Substitutions in a minibinder against a Tir chaperone family protein

The target was a Tir chaperone family protein from Desulfovibrionaceae: MVSLDDKVRALAVTAGWKPPRPEKDGSYRFRLEDGLDLKIFSPDGRWCFLLAELLSLPEAGHDRDSLLRNVAGQQAGICRERASVVALEHQEDPAARDRDRLILQSRMPVDVPQQRFDDAVRDFLNDLAWWKKSLGGSPREELSSMFSLSGTFFGGVY

The starting minibinder was: MKLTLEEAKEKVLEAIEESREKYPPDSAGGPLMIYDPENDILISLLIIPEDDLYVAILFLGEDRYLVTYENGKLSATPVEDLN

Backbone model:
Amino acid sequence: MVSLDDKVRALAVTAGWKPPRPEKDGSYRFRLEDGLDLKIFSPDGRWCFLLAELLSLPEAGHDRDSLLRNVAGQQAGICRERASVVALEHQEDPAARDRDRLILQSRMPVDVPQQRFDDAVRDFLNDLAWWKKSLGGSPREELSSMFSLSGTFFGGVY
Amino acid sequence: MKLTLEEAKEKVLEAIEESREKYPPDSAGGPLMIYDPENDILISLLIIPEDDLYVAILFLGEDRYLVTYENGKLSATPVEDLN
């Protein structure tokens, strides 16, 4: 049985990242260059999840609906080729509704070979960069270019 | 134990109906991510309130489906079958 900890540590070595300390809930967080915050966790020991924030949603209304419609259309057009998915993270507390956000996530079995785990993380970060660029107007357009220009073994992750 | 696709579609429909009841149309919809470890499914849901349209990616084990719900009809298409 190969633990998530073993996979994350090996990934960090391969990517040249600082070894992460697990959070109290057993998740791992990587604060990458350009403000990217990658979370890796396994809530059940069978599936490993990758998660990152894409953007904060506008207030409920036409602009939010237009954004969600655009995201849903793009996701339907690319989901055959990309394992990651966009989801709406909804705050249960009405007072925190201004913190609604879109997230990117994917999952894979924990017991995949290390190379498949590393490849999945690389693909996820490339997808994250693609989504941030595709959702437009973002100050992070240069970030997507930096991923491409500085891409190495993990596709531009610093 | 893995659910059949039809059983998984029922879980997606339950999630959508719960979201519709819990969150009115003028707000961001219900649960974005429903992970059900007992049935080995994950549902990633996006809601478009103006169109009363729900779009989800259903993970059933390692299989993935694009699911849409519109006008009371739910359909699921393996992502491999999309153009």
């Amino acid at each position: 049985m190969v633990s998530l900890d073993d996979k994350v540590r090996a990934l960090a070595v391969t990517a040249g990242w600082k070894p992460p300390r697990p959070e109290k809930d057993g998740s791992y967080r990587f604060r990458l260059e350009d403000g990217l915050d990658l979370k890796i966790f396994s809530p059940d020991g069978r599936w490993c999840f990758l998660l990152a924030e894409l953007l904060s949603l506008p207030e409920a209304g036409h602009d939010r609906d237009s954004l969600l419609r655009n995201v849903a259309g793009q996701q339907a057009g690319i989901c055959r080729e990309r394992a990651s998915v966009v989801a709406l993270e909804h705050q249960e507390d009405p007072a925190a509704r201004d913190r609604d956000r879109l997230i990117l996530q994917s999952r894979m079995p924990v017991d995949v070979p290390q190379q498949r785990f590393d490849d999945a993380v690389r693909d996820f970060l490339n997808d994250l960069a693609w989504w941030k660029k595709s959702l437009g107007g973002s100050p992070r357009e240069e970030l997507s270019s930096m991923f491409s220009l500085s891409g190495t073994f993990f596709g531009g992750v610093y | 134990m893995k659910l059949t696709l039809e059983e998984a579609k029922e879980k997606v429909l339950e999630a959508i109906e719960e979201s519709r009841e819990k969150y009115p149309p003028d707000s961001a919809g219900g649960p974005l991510m429903i992970y059900d470890p007992e049935n080995d499914i994950l549902i990633s849901l996006l809601i478009i309130p103006e169109d009363d349209l729900y779009v989800a990616i259903l993970f059933l084990g390692e299989d993935r489906y694009l699911v849409t719900y519109e006008n009371g009809k739910l359909s699921a298409t393996p992502v491999e079958d999309l153009n």

All structures and binding effects described here were computed by a prediction model, not measured in a laboratory.

1. With p.Asp26Asn, the binder was predicted to be on par with the starting design, which remained the running best. Asp26, in a binder loop, only grazed target Ala60, and Asn26 made no consistent contact. The charge apparently mattered little at this edge of the interface.

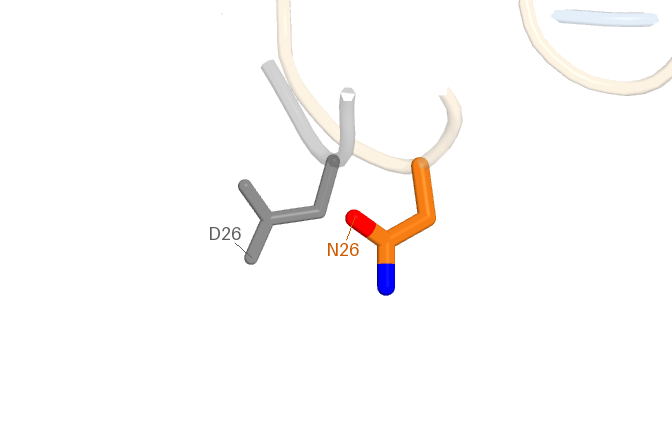
Close-up of p.Asp26Asn, with the old side chain gray and the new one orange; target residues, blue in close-ups, are too distant to appear. These views use one predicted model apiece and draw its polar contacts as dashes; some don't hold up in repeat predictions, and the text doesn't count them.

2. Together, p.Leu42Ser and p.Glu50Asp kept predicted binding steady and were not retained. On the binder's second strand, Leu42 had rested against target Phe49 and Arg107; serine lost Phe49 but hydrogen-bonded to Arg107. In a binder loop, the shorter Asp50 lost glutamate's hydrogen bonds to target His62 and Asp65 and its salt bridge to Arg69. Either gain and losses balanced, or these contacts contributed little.

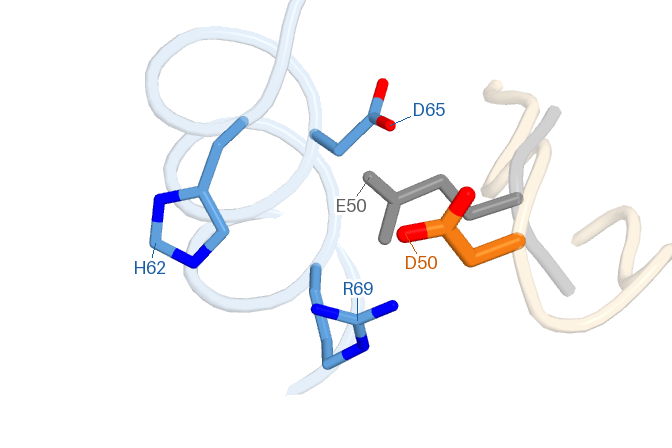
The p.Glu50Asp substitution with target His62, Asp65 and Arg69.

3. With p.Phe59Glu installed, the design was predicted to be a far superior binder and became the running best. Phe59, on the binder's third strand, had lain against target Val85, whereas glutamate formed a salt bridge with target Arg107. Binder Asp40 also gained a salt bridge to Arg107, and binder Arg64 met target Ala83. A carboxylate probably complemented this positively charged spot better than an aromatic ring.

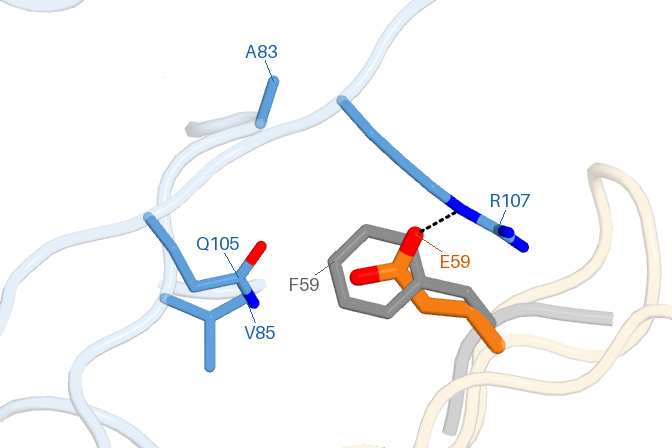
The p.Phe59Glu substitution with target Ala83, Val85, Gln105 and Arg107.

4. With p.Gly61Ile and p.Val79Trp introduced, predicted affinity fell sharply, and both were discarded. In the binder's loops, the Gly61 backbone had hydrogen-bonded to target Arg107, and Val79 had nestled against target Cys79 and Arg80. The variant could not be placed reliably on the target, so its contacts were unknown. Isoleucine may have strained a turn suited to glycine, or tryptophan may have been too bulky.

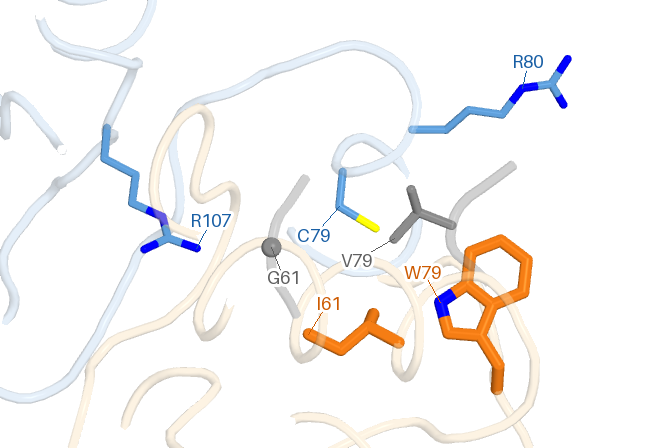
The p.Gly61Ile and p.Val79Trp variant superimposed on the earlier pose, with target Cys79, Arg80 and Arg107.

5. When p.Asp26Asn was added to the Glu59 design, modelled engagement of the target persisted essentially unchanged, and the running best stood. Both residues merely brushed target Ala60. Binder Tyr23 lost contact with target His90, and binder Asp40 lost its salt bridge to target Arg107, without evident cost.

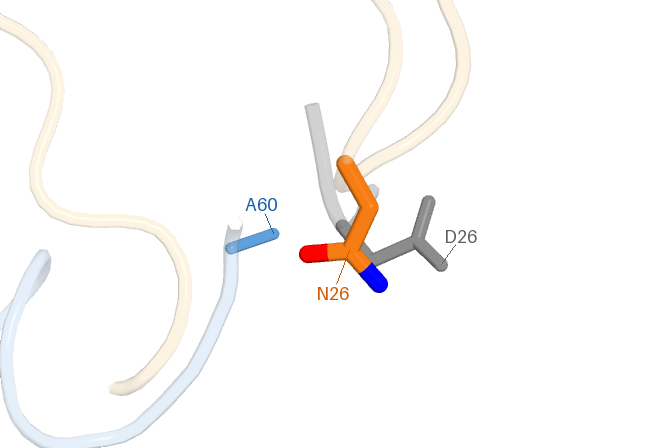
The p.Asp26Asn substitution beside target Ala60.

6. Placing p.Gly30Asn in the binder gave a poorer predicted binder than the running best, so glycine stayed. Old and new residues alike made only glancing contact with target His90, which did not explain the decline. This binder loop may have needed glycine's conformational freedom.

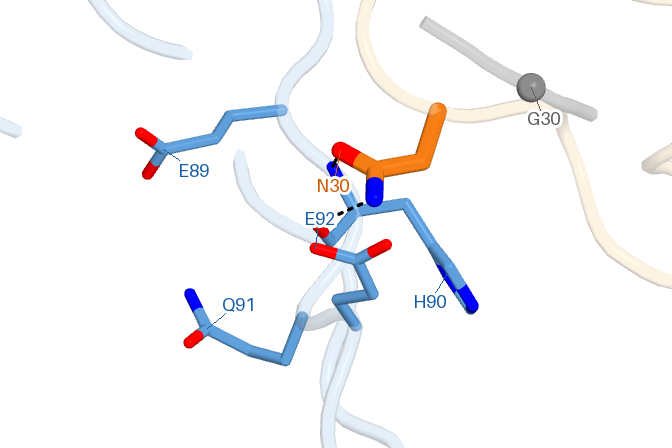
The p.Gly30Asn substitution with target Glu89, His90, Gln91 and Glu92.

7. Here p.Pro49Ala and p.Glu50Asp left computed binding about level, and neither was kept. Binder Pro49 had leaned on target Asp65, to which alanine instead made a backbone hydrogen bond. Binder Asp50 held on to Asp65 but lost glutamate's links to target His62 and Arg69, again suggesting that these were dispensable.

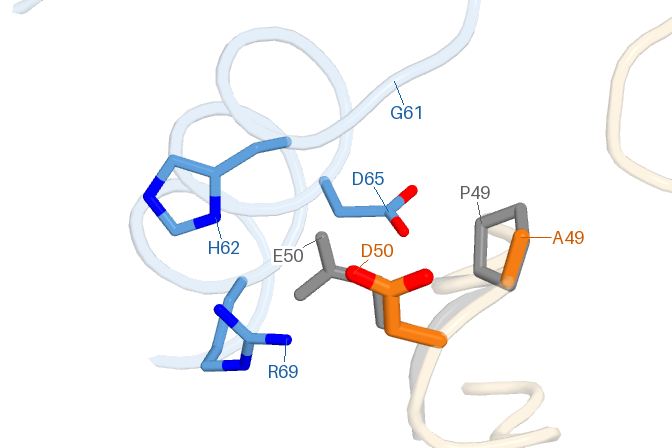
The p.Pro49Ala and p.Glu50Asp substitutions with target Gly61, His62, Asp65 and Arg69.

8. Carrying p.Ile47Ser and p.Leu82Tyr, the variant was expected to be an inferior binder and was set aside. Binder Ile47, on the second strand, had touched target Leu88, while serine scarcely reached target Leu68. Near the binder's C terminus, Tyr82 met target Ala83, but the backbone hydrogen bond from Leu82 to target Arg80 disappeared. Contacts from binder Pro37, Asp40 and Pro49 were also lost, suggesting a wider shift that could not be assigned to either substitution.

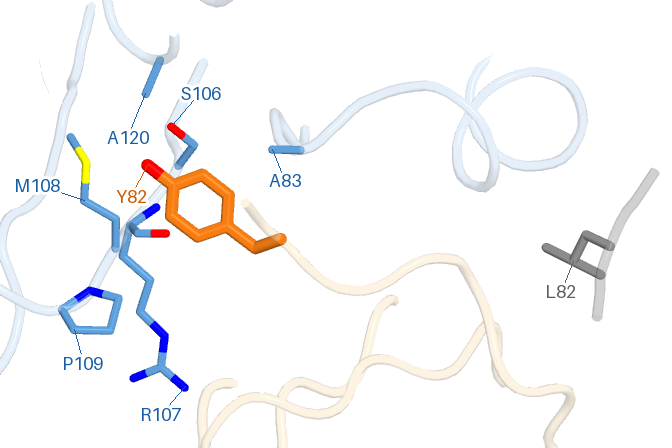
The p.Leu82Tyr substitution, with the earlier binder superimposed on the new pose, near target Ala83, Arg107 and Pro109.

9. After p.Leu32Tyr and p.Ser44His were introduced, predicted affinity fell, and the pair was dropped. Binder Leu32 had contacted target Leu88, but tyrosine found no stable partner. On the binder's second strand, His44 stayed against target Val85 but lacked serine's hydrogen bond to target Gln105. Binder Asp40, Pro49 and Glu50 lost contacts too. One or both larger side chains may have fitted poorly against the target's strands.

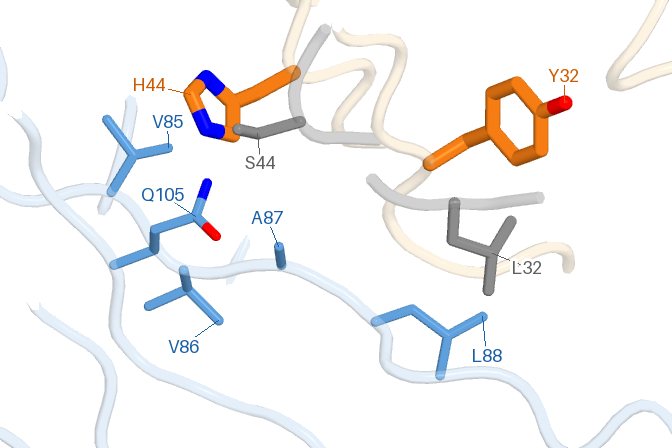
The p.Leu32Tyr and p.Ser44His substitutions with target Val85, Leu88 and Gln105.

10. Modelled engagement of the target by the p.Ile47Arg variant intensified, making it the running best. Arginine gave up isoleucine's contact with target Leu88 and only skimmed target Leu68, while the backbone of binder Asp26 gained a hydrogen bond to target Arg64. The benefit may therefore have been indirect, arising from the placement of the loop bearing Asp26.

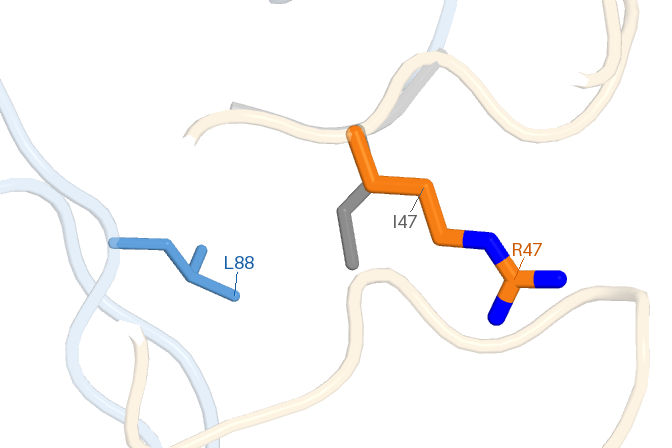
The p.Ile47Arg substitution beside target Leu88.

11. With p.Leu32Pro, predicted binding was on par with the running best, and leucine was retained. Binder Leu32 had both touched target Leu88 and shared a backbone-to-backbone hydrogen bond with it. Proline, which lacks an amide hydrogen, lost that bond but lay against target Leu88, Glu89 and Ile103. The broader contact plausibly compensated.

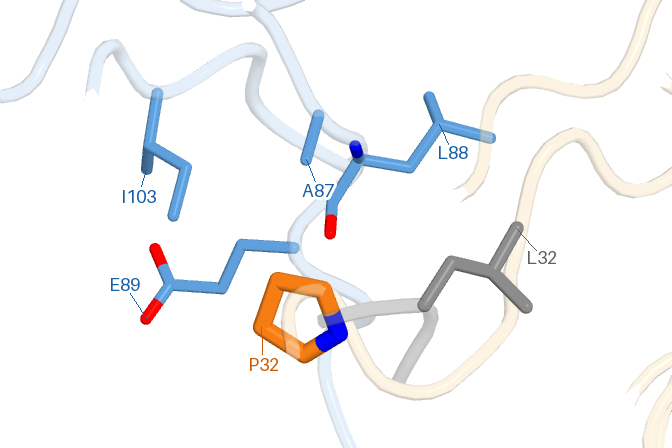
The p.Leu32Pro substitution with target Ala87, Leu88, Glu89 and Ile103.

12. In combination, p.Asp26Asn and p.Ala56Gly raised predicted binding, and both entered the running best. Binder Asn26 preserved the backbone hydrogen bond to target Arg64. Position 56, on the binder's third strand, had no lasting target contact before or after, and binder Ser44 lost contact with target Val85. These contacts did not account for the gain. The earlier neutrality of p.Asp26Asn hinted at a role for Gly56, but neither substitution was tested alone in the Arg47 background.

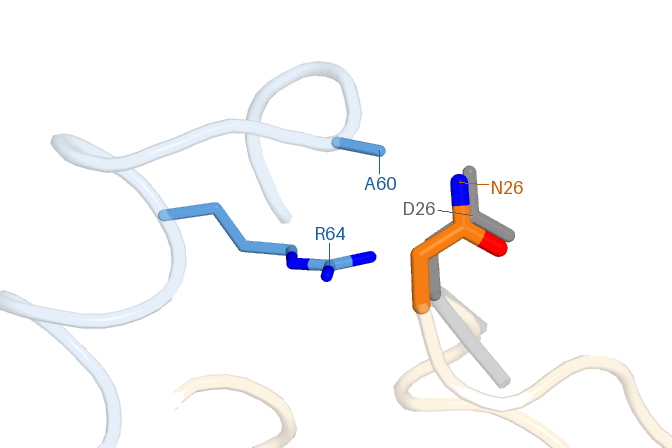
The p.Asp26Asn substitution with target Ala60 and Arg64.

13. With p.Asp51Pro installed, the design was predicted to be an inferior binder, so aspartate stayed. Binder Asp51 had formed a salt bridge with Arg69 on a target helix, which proline hardly touched. Neighbouring Glu50 gained a backbone hydrogen bond to Arg69 but left target His62, and binder Ala28 moved from target Arg64 to Leu88. Losing the charge pair, constraining the loop, or both probably caused the decline.

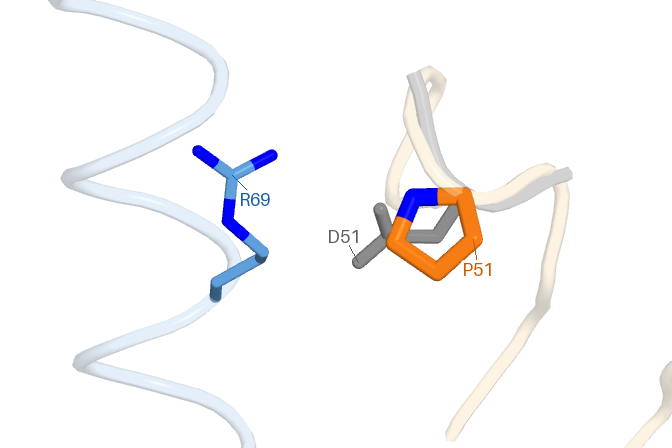
The p.Asp51Pro substitution beside target Arg69.

14. Once p.Arg47Tyr was introduced, computed affinity fell, and arginine was kept. Both side chains made only marginal contact with target Leu68, so direct contacts offered no explanation. Arginine had now outperformed isoleucine and tyrosine, perhaps through its charge or flexibility.

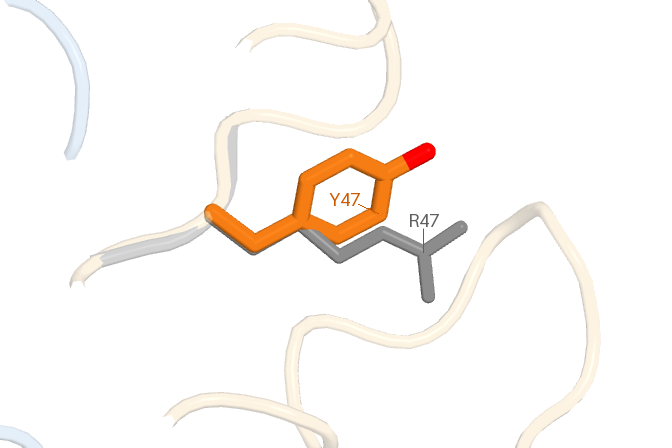
The p.Arg47Tyr substitution, with no target residue near enough to appear.

15. Predicted engagement of the target by the p.Pro49Lys variant waned, leaving the running best unchanged. Lysine replaced proline's side-on contact with target Asp65 by a backbone hydrogen bond, while binder Ala28 reached target Asp100 and binder Ile48 reached Asp65. Alanine had made the same exchange without apparent harm, albeit alongside p.Glu50Asp. Lysine's length, or its positive charge near target Arg64, was thus a possible cause.

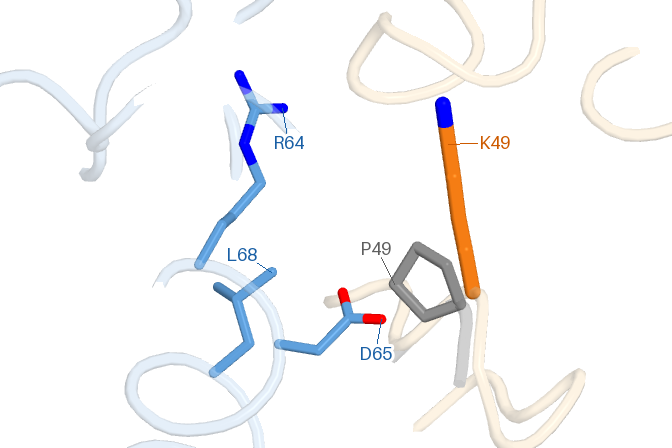
The p.Pro49Lys substitution with target Arg64, Asp65 and Leu68.

16. Placing p.Ile48Ala in the binder gave a far poorer predicted binder than the running best, and it was rejected. Ile48, on the binder's second strand, had covered Leu68 and Arg69 of the target helix; alanine reached only Arg69. Binder Glu50 lost target His62, and binder Ala28 shifted from target Arg64 to Leu88. New contacts by binder Ser44 and Leu66 did not compensate, suggesting that hydrophobic contact with Leu68 anchored this region.

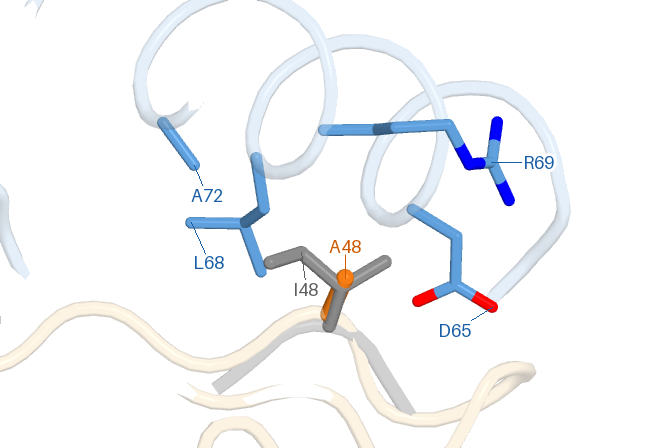
The p.Ile48Ala substitution with target Asp65, Leu68, Arg69 and Ala72.

The best design overall was variant 12, which carried p.Asp26Asn, p.Ile47Arg, p.Ala56Gly and p.Phe59Glu and was predicted to bind far better than the start: MKLTLEEAKEKVLEAIEESREKYPPNSAGGPLMIYDPENDILISLLRIPEDDLYVGILELGEDRYLVTYENGKLSATPVEDLN

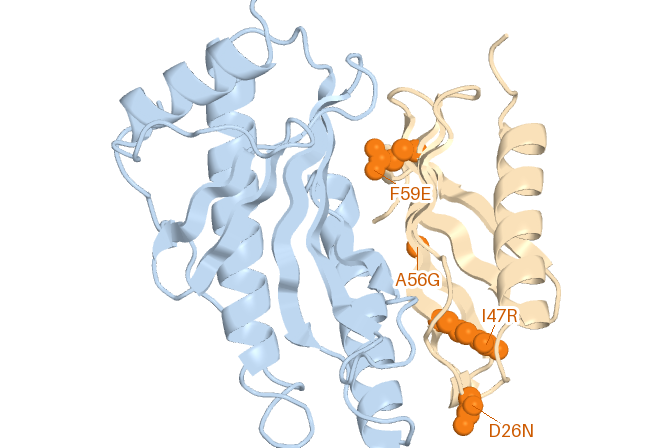
The final complex, with the target pale blue, the binder pale orange and side chains that differ from the start as orange spheres.

The predictions favored a hydrophobic binder face flanked by acidic residues that met the target's arginines. The clearest preferences were for glutamate at binder position 59, opposite target Arg107; a large aliphatic side chain such as isoleucine at 48, against target Leu68; and aspartate at 51, opposite target Arg69. Binder Leu46, Val55 and Ile57 covered the target surface around Ala72, Val85 and Leu88, and binder Tyr35 lay against target Trp47 and Phe49, although these binder positions were never varied. The predictions also favored binder Arg47 and the pairing of Asn26 with Gly56, for reasons that direct contacts left unclear.

Changes at binder positions 42 and 50 were tolerated in the combinations tried, as was proline at 32. The predictions disfavored shortening binder Ile48 to alanine, or placing asparagine at 30, tyrosine at 47, lysine at 49 or proline at 51. They also argued against Ser47 with Tyr82, Tyr32 with His44 and especially Ile61 with Trp79, each judged only as a pair.